A nanobody against a sensory transduction regulator from Bilophila

The nanobody covered a stretch of beta strands on its target, a sensory transduction regulator from Bilophila, together with the adjoining loops and one side of a helix. Aromatic and aliphatic side chains lay among charged and polar ones across this surface.

Target sequence: MDFIKVYERIRERGMEAEWGTLNNGLPQISVRVLGITFFVVPDHFPGYEKAESDFICLRTFMPMETVNVRHKAFLDAAFNKIASNIRMVKIYSVENDGILYAFFEVQVLSTPEDFAQRLSPYANECVRAIREVAAFVNSHPSLAES

Starting nanobody: QWQLVESGGGLVQAGGSLRLSCTASGFTFSDYANGWYRQTAGNEREWVAFIRDLDILFYADSVKGRFTISRDNAKNTVYLQMNSLKPEDTAVYYCATIRLGGRSAEKYWGQGTPVTVSS

Predicted complex (target, then binder):
């Protein structure tokens, strides 16, 4: 996947975007859509880390500091239910240094042109997922309990 | 290169107010998850509040209704308005920004600003 071309097509459509790199040197395009910063990145799934592919990932995240890590399984079950009612978006939790993070991803097999054209619809589904997760957590204060 | 600088700490009586500021320098986009943490001597850092784009806000139960987090993107600054302060709010307050690190998130810390609430 030619991420320079992806970046160019996004900018040609008038979107605010900035070129960057991940810690491993792979591309990371920051893009602001619907008032939110998203990241356009290569596929980093286990077993695919170095494979060339036509997959493009739209990714963002939210820290879940209000959720004690002991409740990760319950949170993950809620994410599964939310995601089952949202188009295209994967929702998963990652623990790092005792803190949970919610990740929101759309992964598509696409050309640079088609991806840039569909970026706003993809981002809109992520926003729906973010809002559902935030609403769920805010309505479940027991998730903070140790 | 990237720096977070906290300010606005100090000594205040119980029931008083303070506004903390955290200004980021060295990048052209805001990180989209900015948060406040606090730490007392001999304890782990404790989360206080964070803000996402679209005004999605979260607070620790101990500060709900008393503290307000906000962001001014033009000044690249995140604020924590602390009202009705209690002695138990005494701590060093740190701001953090959170960046994507592959399929992980990396937290970057400021140097901290001390807050003392006297009874």

All structures were modelled, and computation, not experiment, decided whether a mutation strengthened binding, weakened it or left it alone. Residues were numbered sequentially along each chain, without an antibody numbering scheme. Each trial was made on the running best, initially the starting nanobody, and compared with it.

1. D53P changed a CDR2 aspartate that formed a salt bridge with target R32, lay against G35 and I36, and hydrogen-bonded to the backbone of T37. The variant was predicted to bind more weakly, so D53 stayed. The proline could not be placed reliably, but it has neither a charge nor a hydrogen-bonding side chain, which probably accounted for the loss.

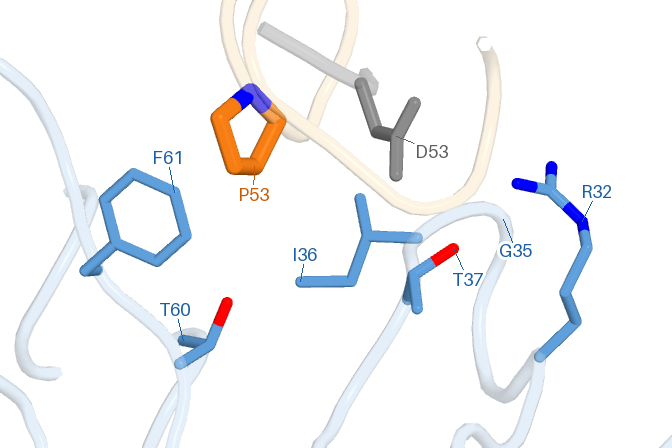
D53P beside target R32, G35, I36 and T37, with the old side chain in gray, the new one in orange and target residues in blue. Each close-up shows one of several predicted models, with close polar atoms joined by dashes; the text follows the consensus of the predictions, so the two can differ.

2. R52Y replaced a CDR2 arginine that hydrogen-bonded to target T60 and the backbone of F61. Predicted to bind more tightly, this design became the running best. Tyrosine kept those bonds and also packed against target I36, F61, M62 and I130. Binder L54 and I56 gained contact with target R131 and A134, respectively, while binder R103 stopped packing against Y92. The ring seemed to fill a hydrophobic site while still satisfying its polar groups.

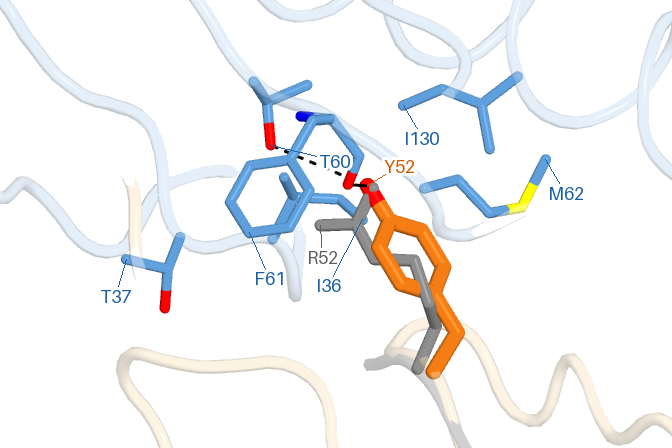
R52Y among target I36, T60, F61, M62 and I130.

3. F58R put arginine in place of a CDR2 phenylalanine that rested on target M62, M64 and the helix residues A134, V137 and N138. The mutant was predicted to bind more weakly and was set aside. Arginine only grazed the area, suggesting that a flexible, charged side chain was a poor substitute for a ring on this largely nonpolar patch.

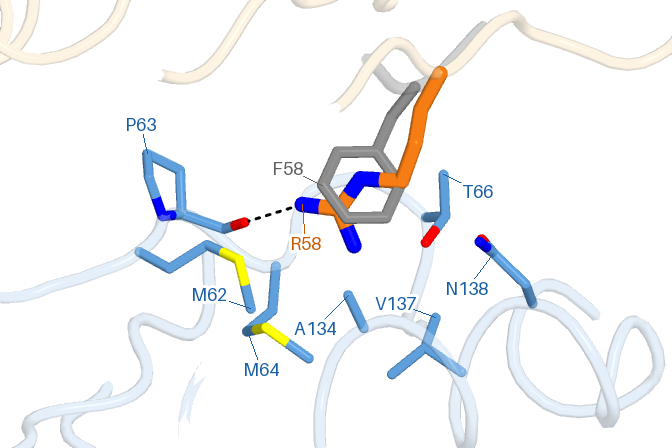
F58R with target M62, M64, T66, V137 and N138.

4. In CDR3, R99N altered an arginine that made only glancing contact with target F61. Predicted binding weakened, and R99 was retained. Asparagine found no lasting partner on the target, and binder A105 lost its contact with F61. The direct contacts explained little, though an effect on loop shape was possible.

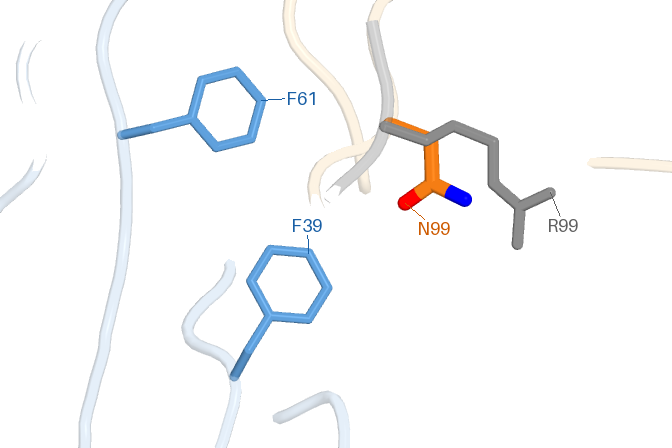
R99N near target F39 and F61.

5. F58Y added a hydroxyl to the CDR2 ring that lay across target M62, M64, A134, V137 and N138. The variant was predicted to bind about as tightly as the running best, which kept F58. Tyrosine lay against target T66 instead. Elsewhere, binder F29 and R103 picked up packing with target E18 and Y92, respectively, and binder A105 parted from F61. Another aromatic residue was apparently tolerated, even with shifted contacts.

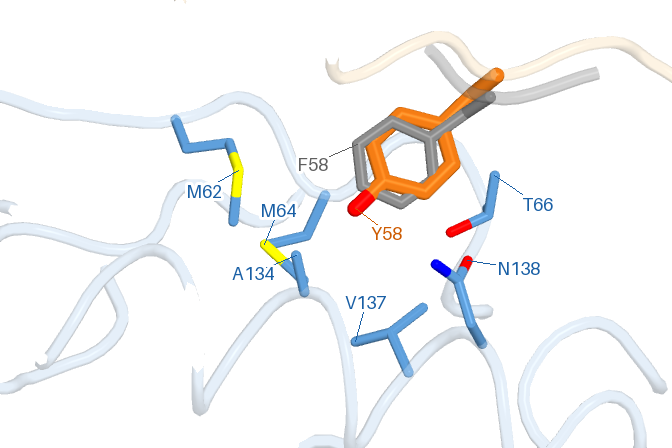
F58Y alongside target M62, M64, T66, A134 and V137.

6. I56M exchanged a CDR2 isoleucine, in contact with A134 on the target helix, for methionine. This design was predicted to bind more weakly and was dropped. The model left the methionine's position uncertain. Its longer, more flexible chain may have fitted less well than a compact, beta-branched one.

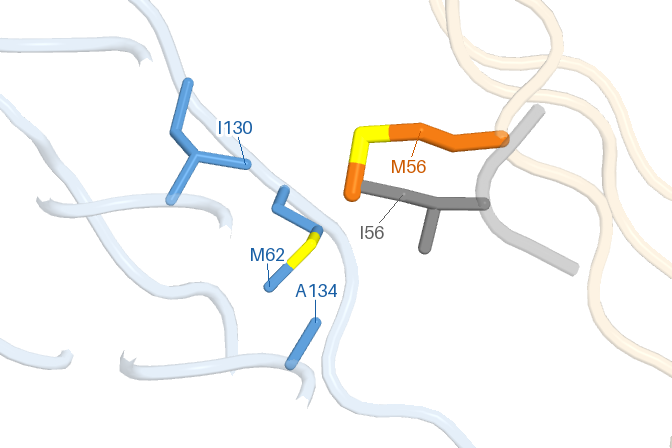
I56M next to target M62, I130 and A134.

7. F58E introduced an acid where the binder's phenylalanine touched target M62, M64, A134, V137 and N138. The prediction was for far weaker binding, and the mutation was not kept. No dependable placement emerged for glutamate. Losing the ring and bringing a carboxylate to a mostly hydrophobic surface would both plausibly have been costly.

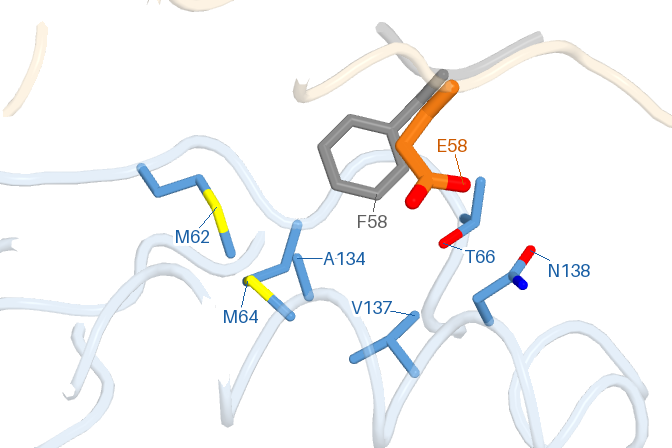
F58E with target M62, M64, A134, V137 and N138.

8. K107V substituted valine for the CDR3 lysine that formed a salt bridge with target E65. The nanobody was then predicted to bind much more weakly, so K107 remained. Valine's contacts could not be established, but a short, neutral side chain cannot pair with glutamate. The size of the effect suggested that this charge pair was an important anchor.

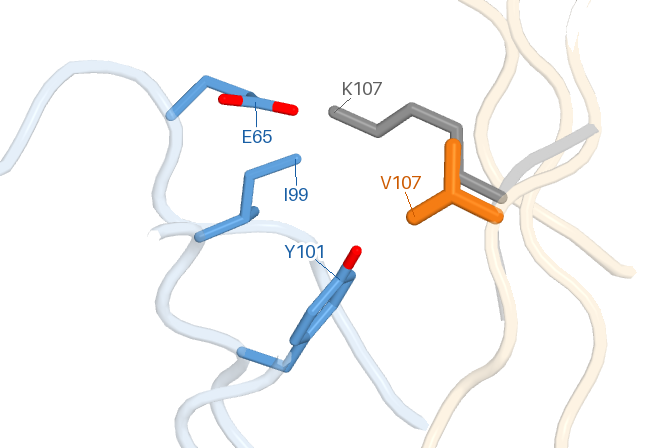
K107V near target E65, I99 and Y101.

9. Y52Q changed the CDR2 tyrosine that nestled among target I36, F61, M62 and I130 and hydrogen-bonded to T60 and the F61 backbone. With glutamine, the design was predicted to bind more weakly, and Y52 stayed. The backbone bond and the M62 contact survived, but the rest were lost, as were the contacts of binder L54 and I56 with target R131 and A134. Glutamine appeared to supply some of the polar interaction without the bulk to fill the site.

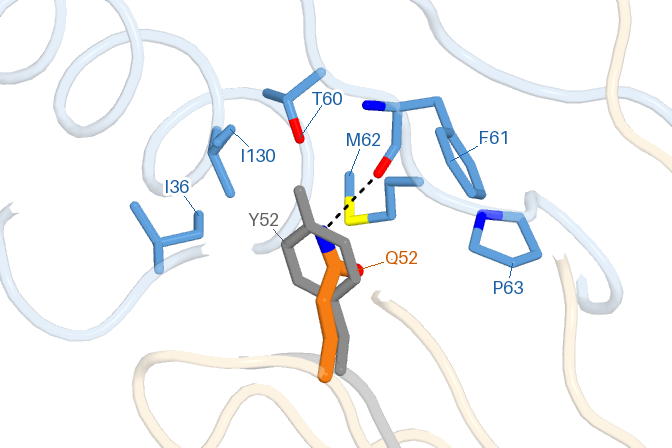
Y52Q among target I36, T60, F61, M62 and I130.

10. F58L placed an aliphatic side chain where the binder's ring met target M62, M64, A134, V137 and N138. The variant was predicted to bind more weakly and was not carried forward. Leucine had no reliable modelled position. Taken with the arginine, tyrosine and glutamate results, this suggested that the patch favored a broad aromatic face over hydrophobicity alone.

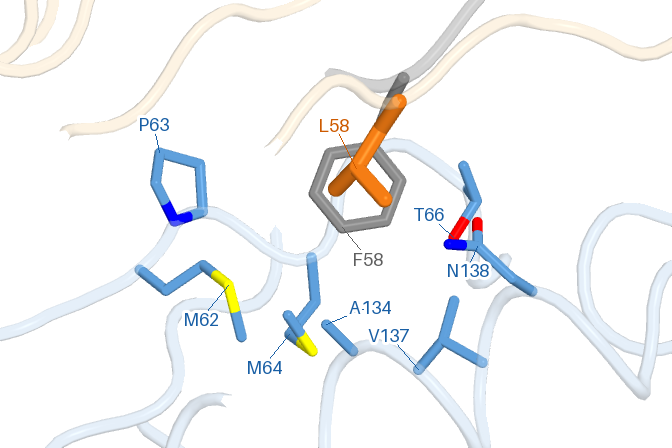
F58L beside target M62, M64, A134, V137 and N138.

11. Y52L put leucine in place of the tyrosine that packed against target I36, F61, M62 and I130 and bonded to T60 and the F61 backbone. Far weaker binding was predicted, leaving the running best as it was. Where leucine sat remained unclear. Unlike arginine, glutamine and tyrosine, its side chain cannot form a hydrogen bond, so it probably gave up the polar anchor as well as the ring.

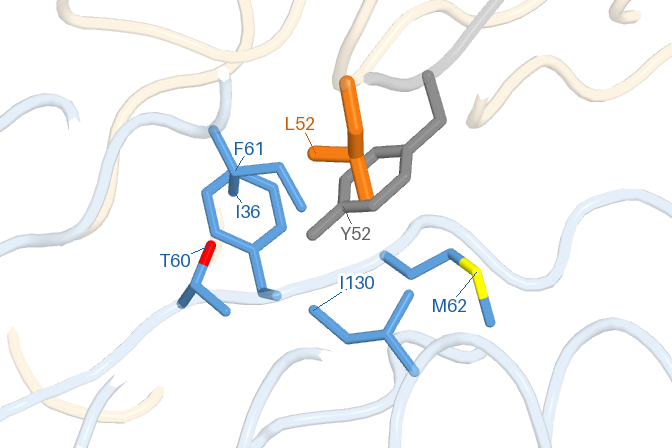
Y52L with target I36, T60, F61, M62 and I130.

12. A105P changed a CDR3 alanine that touched target F61 and Y101 and hydrogen-bonded through its backbone to N96. The mutant was predicted to bind more tightly and became the running best. Proline packed against target N96, Y101 and F103, without the backbone bond. The backbones of binder D31 and L100 gained hydrogen bonds to target T37 and Q28, respectively, and binder R103 met target F103. Proline may have stiffened the loop while fitting against the aromatic side chains.

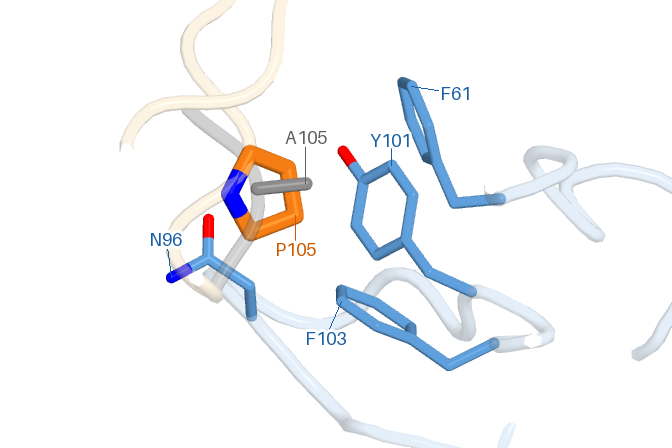
A105P alongside target F61, N96, Y101 and F103.

13. In CDR1, Y32H replaced a tyrosine that only brushed target F39. Predicted binding was essentially unchanged, and Y32 was kept. Histidine lay against target T37 and F61 and hydrogen-bonded to the F61 backbone. However, binder D31 lost its bond to target T37, and binder R103 its contact with F45, so the gains and losses may have cancelled.

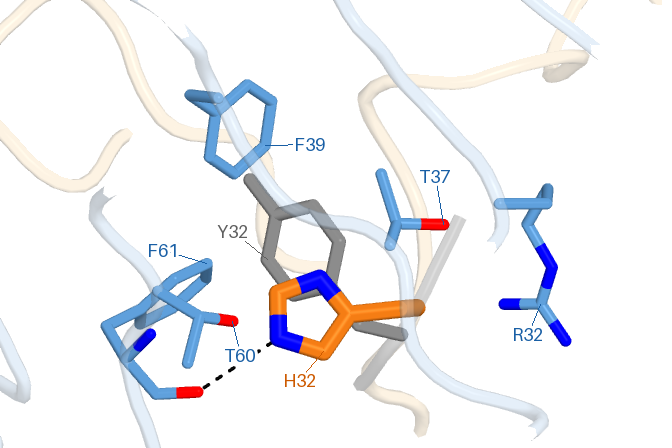
Y32H near target T37, F39 and F61.

14. G101K added a side chain at a CDR3 glycine that lightly touched target L22 and Q28. This variant, predicted to bind more tightly, took over as the running best. Lysine hydrogen-bonded to the backbone of target T21. Binder F29 gained packing with target A17 and S30, while the bond from binder D31 to target T37 disappeared. The long side chain probably helped by reaching a polar group beyond glycine's range.

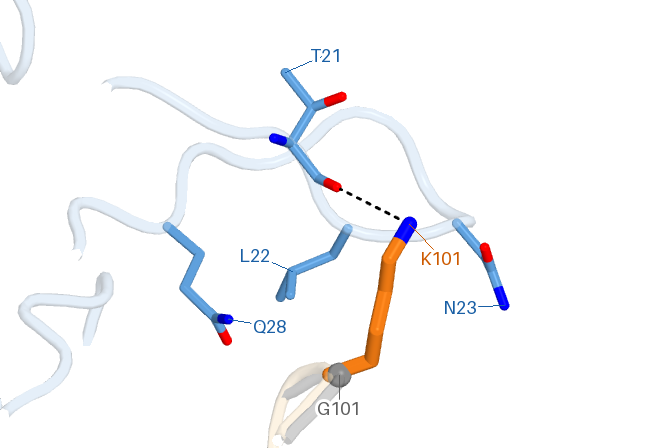
G101K next to target T21, L22, N23 and Q28.

15. I56V shortened the CDR2 isoleucine that now touched target M62 and A134. The design was predicted to bind about equally well, and I56 stayed. Valine held only the A134 contact. Set beside the methionine result, this suggested that a compact, branched shape mattered more than reaching M62.

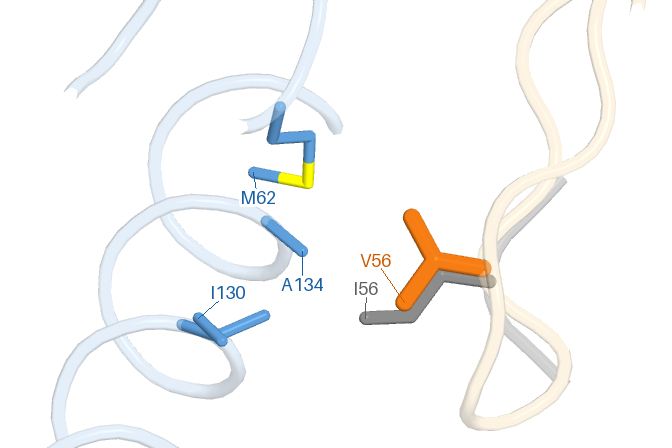
I56V with target M62, I130 and A134.

The best design overall carried R52Y, A105P and G101K. It was predicted to bind far more tightly than the starting nanobody, and its interface was modelled with confidence.

Final sequence: QWQLVESGGGLVQAGGSLRLSCTASGFTFSDYANGWYRQTAGNEREWVAFIYDLDILFYADSVKGRFTISRDNAKNTVYLQMNSLKPEDTAVYYCATIRLKGRSPEKYWGQGTPVTVSS

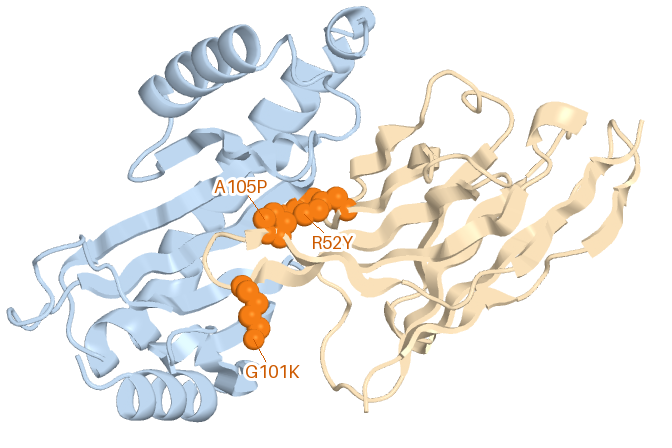
The whole final complex, with the target in pale blue, the binder in pale orange and the side chains that differ from the start as orange spheres.

Against this target, the predictions favored aromatic residues at binder positions 52 and 58 in CDR2. Position 52 did best with tyrosine, which combined packing among target I36, F61, M62 and I130 with a hydrogen bond to the F61 backbone. Position 58 accepted phenylalanine or tyrosine, and position 56 suited isoleucine or valine against target A134. The predictions also favored keeping complementary charges, with binder D53 facing target R32 and especially binder K107 facing target E65.

In CDR3, they favored proline at 105 against target Y101 and F103, lysine at 101 within reach of the T21 backbone, and arginine over asparagine at 99, for unclear reasons. Binder F29, Y37, W47, F50, L54, I98, L100 and R103 also lined the final interface, but their preferences went untested. The changes to avoid, on these predictions, were leucine at 52, glutamate at 58 and valine at 107 above all, followed by glutamine at 52, proline at 53, methionine at 56, and arginine or leucine at 58.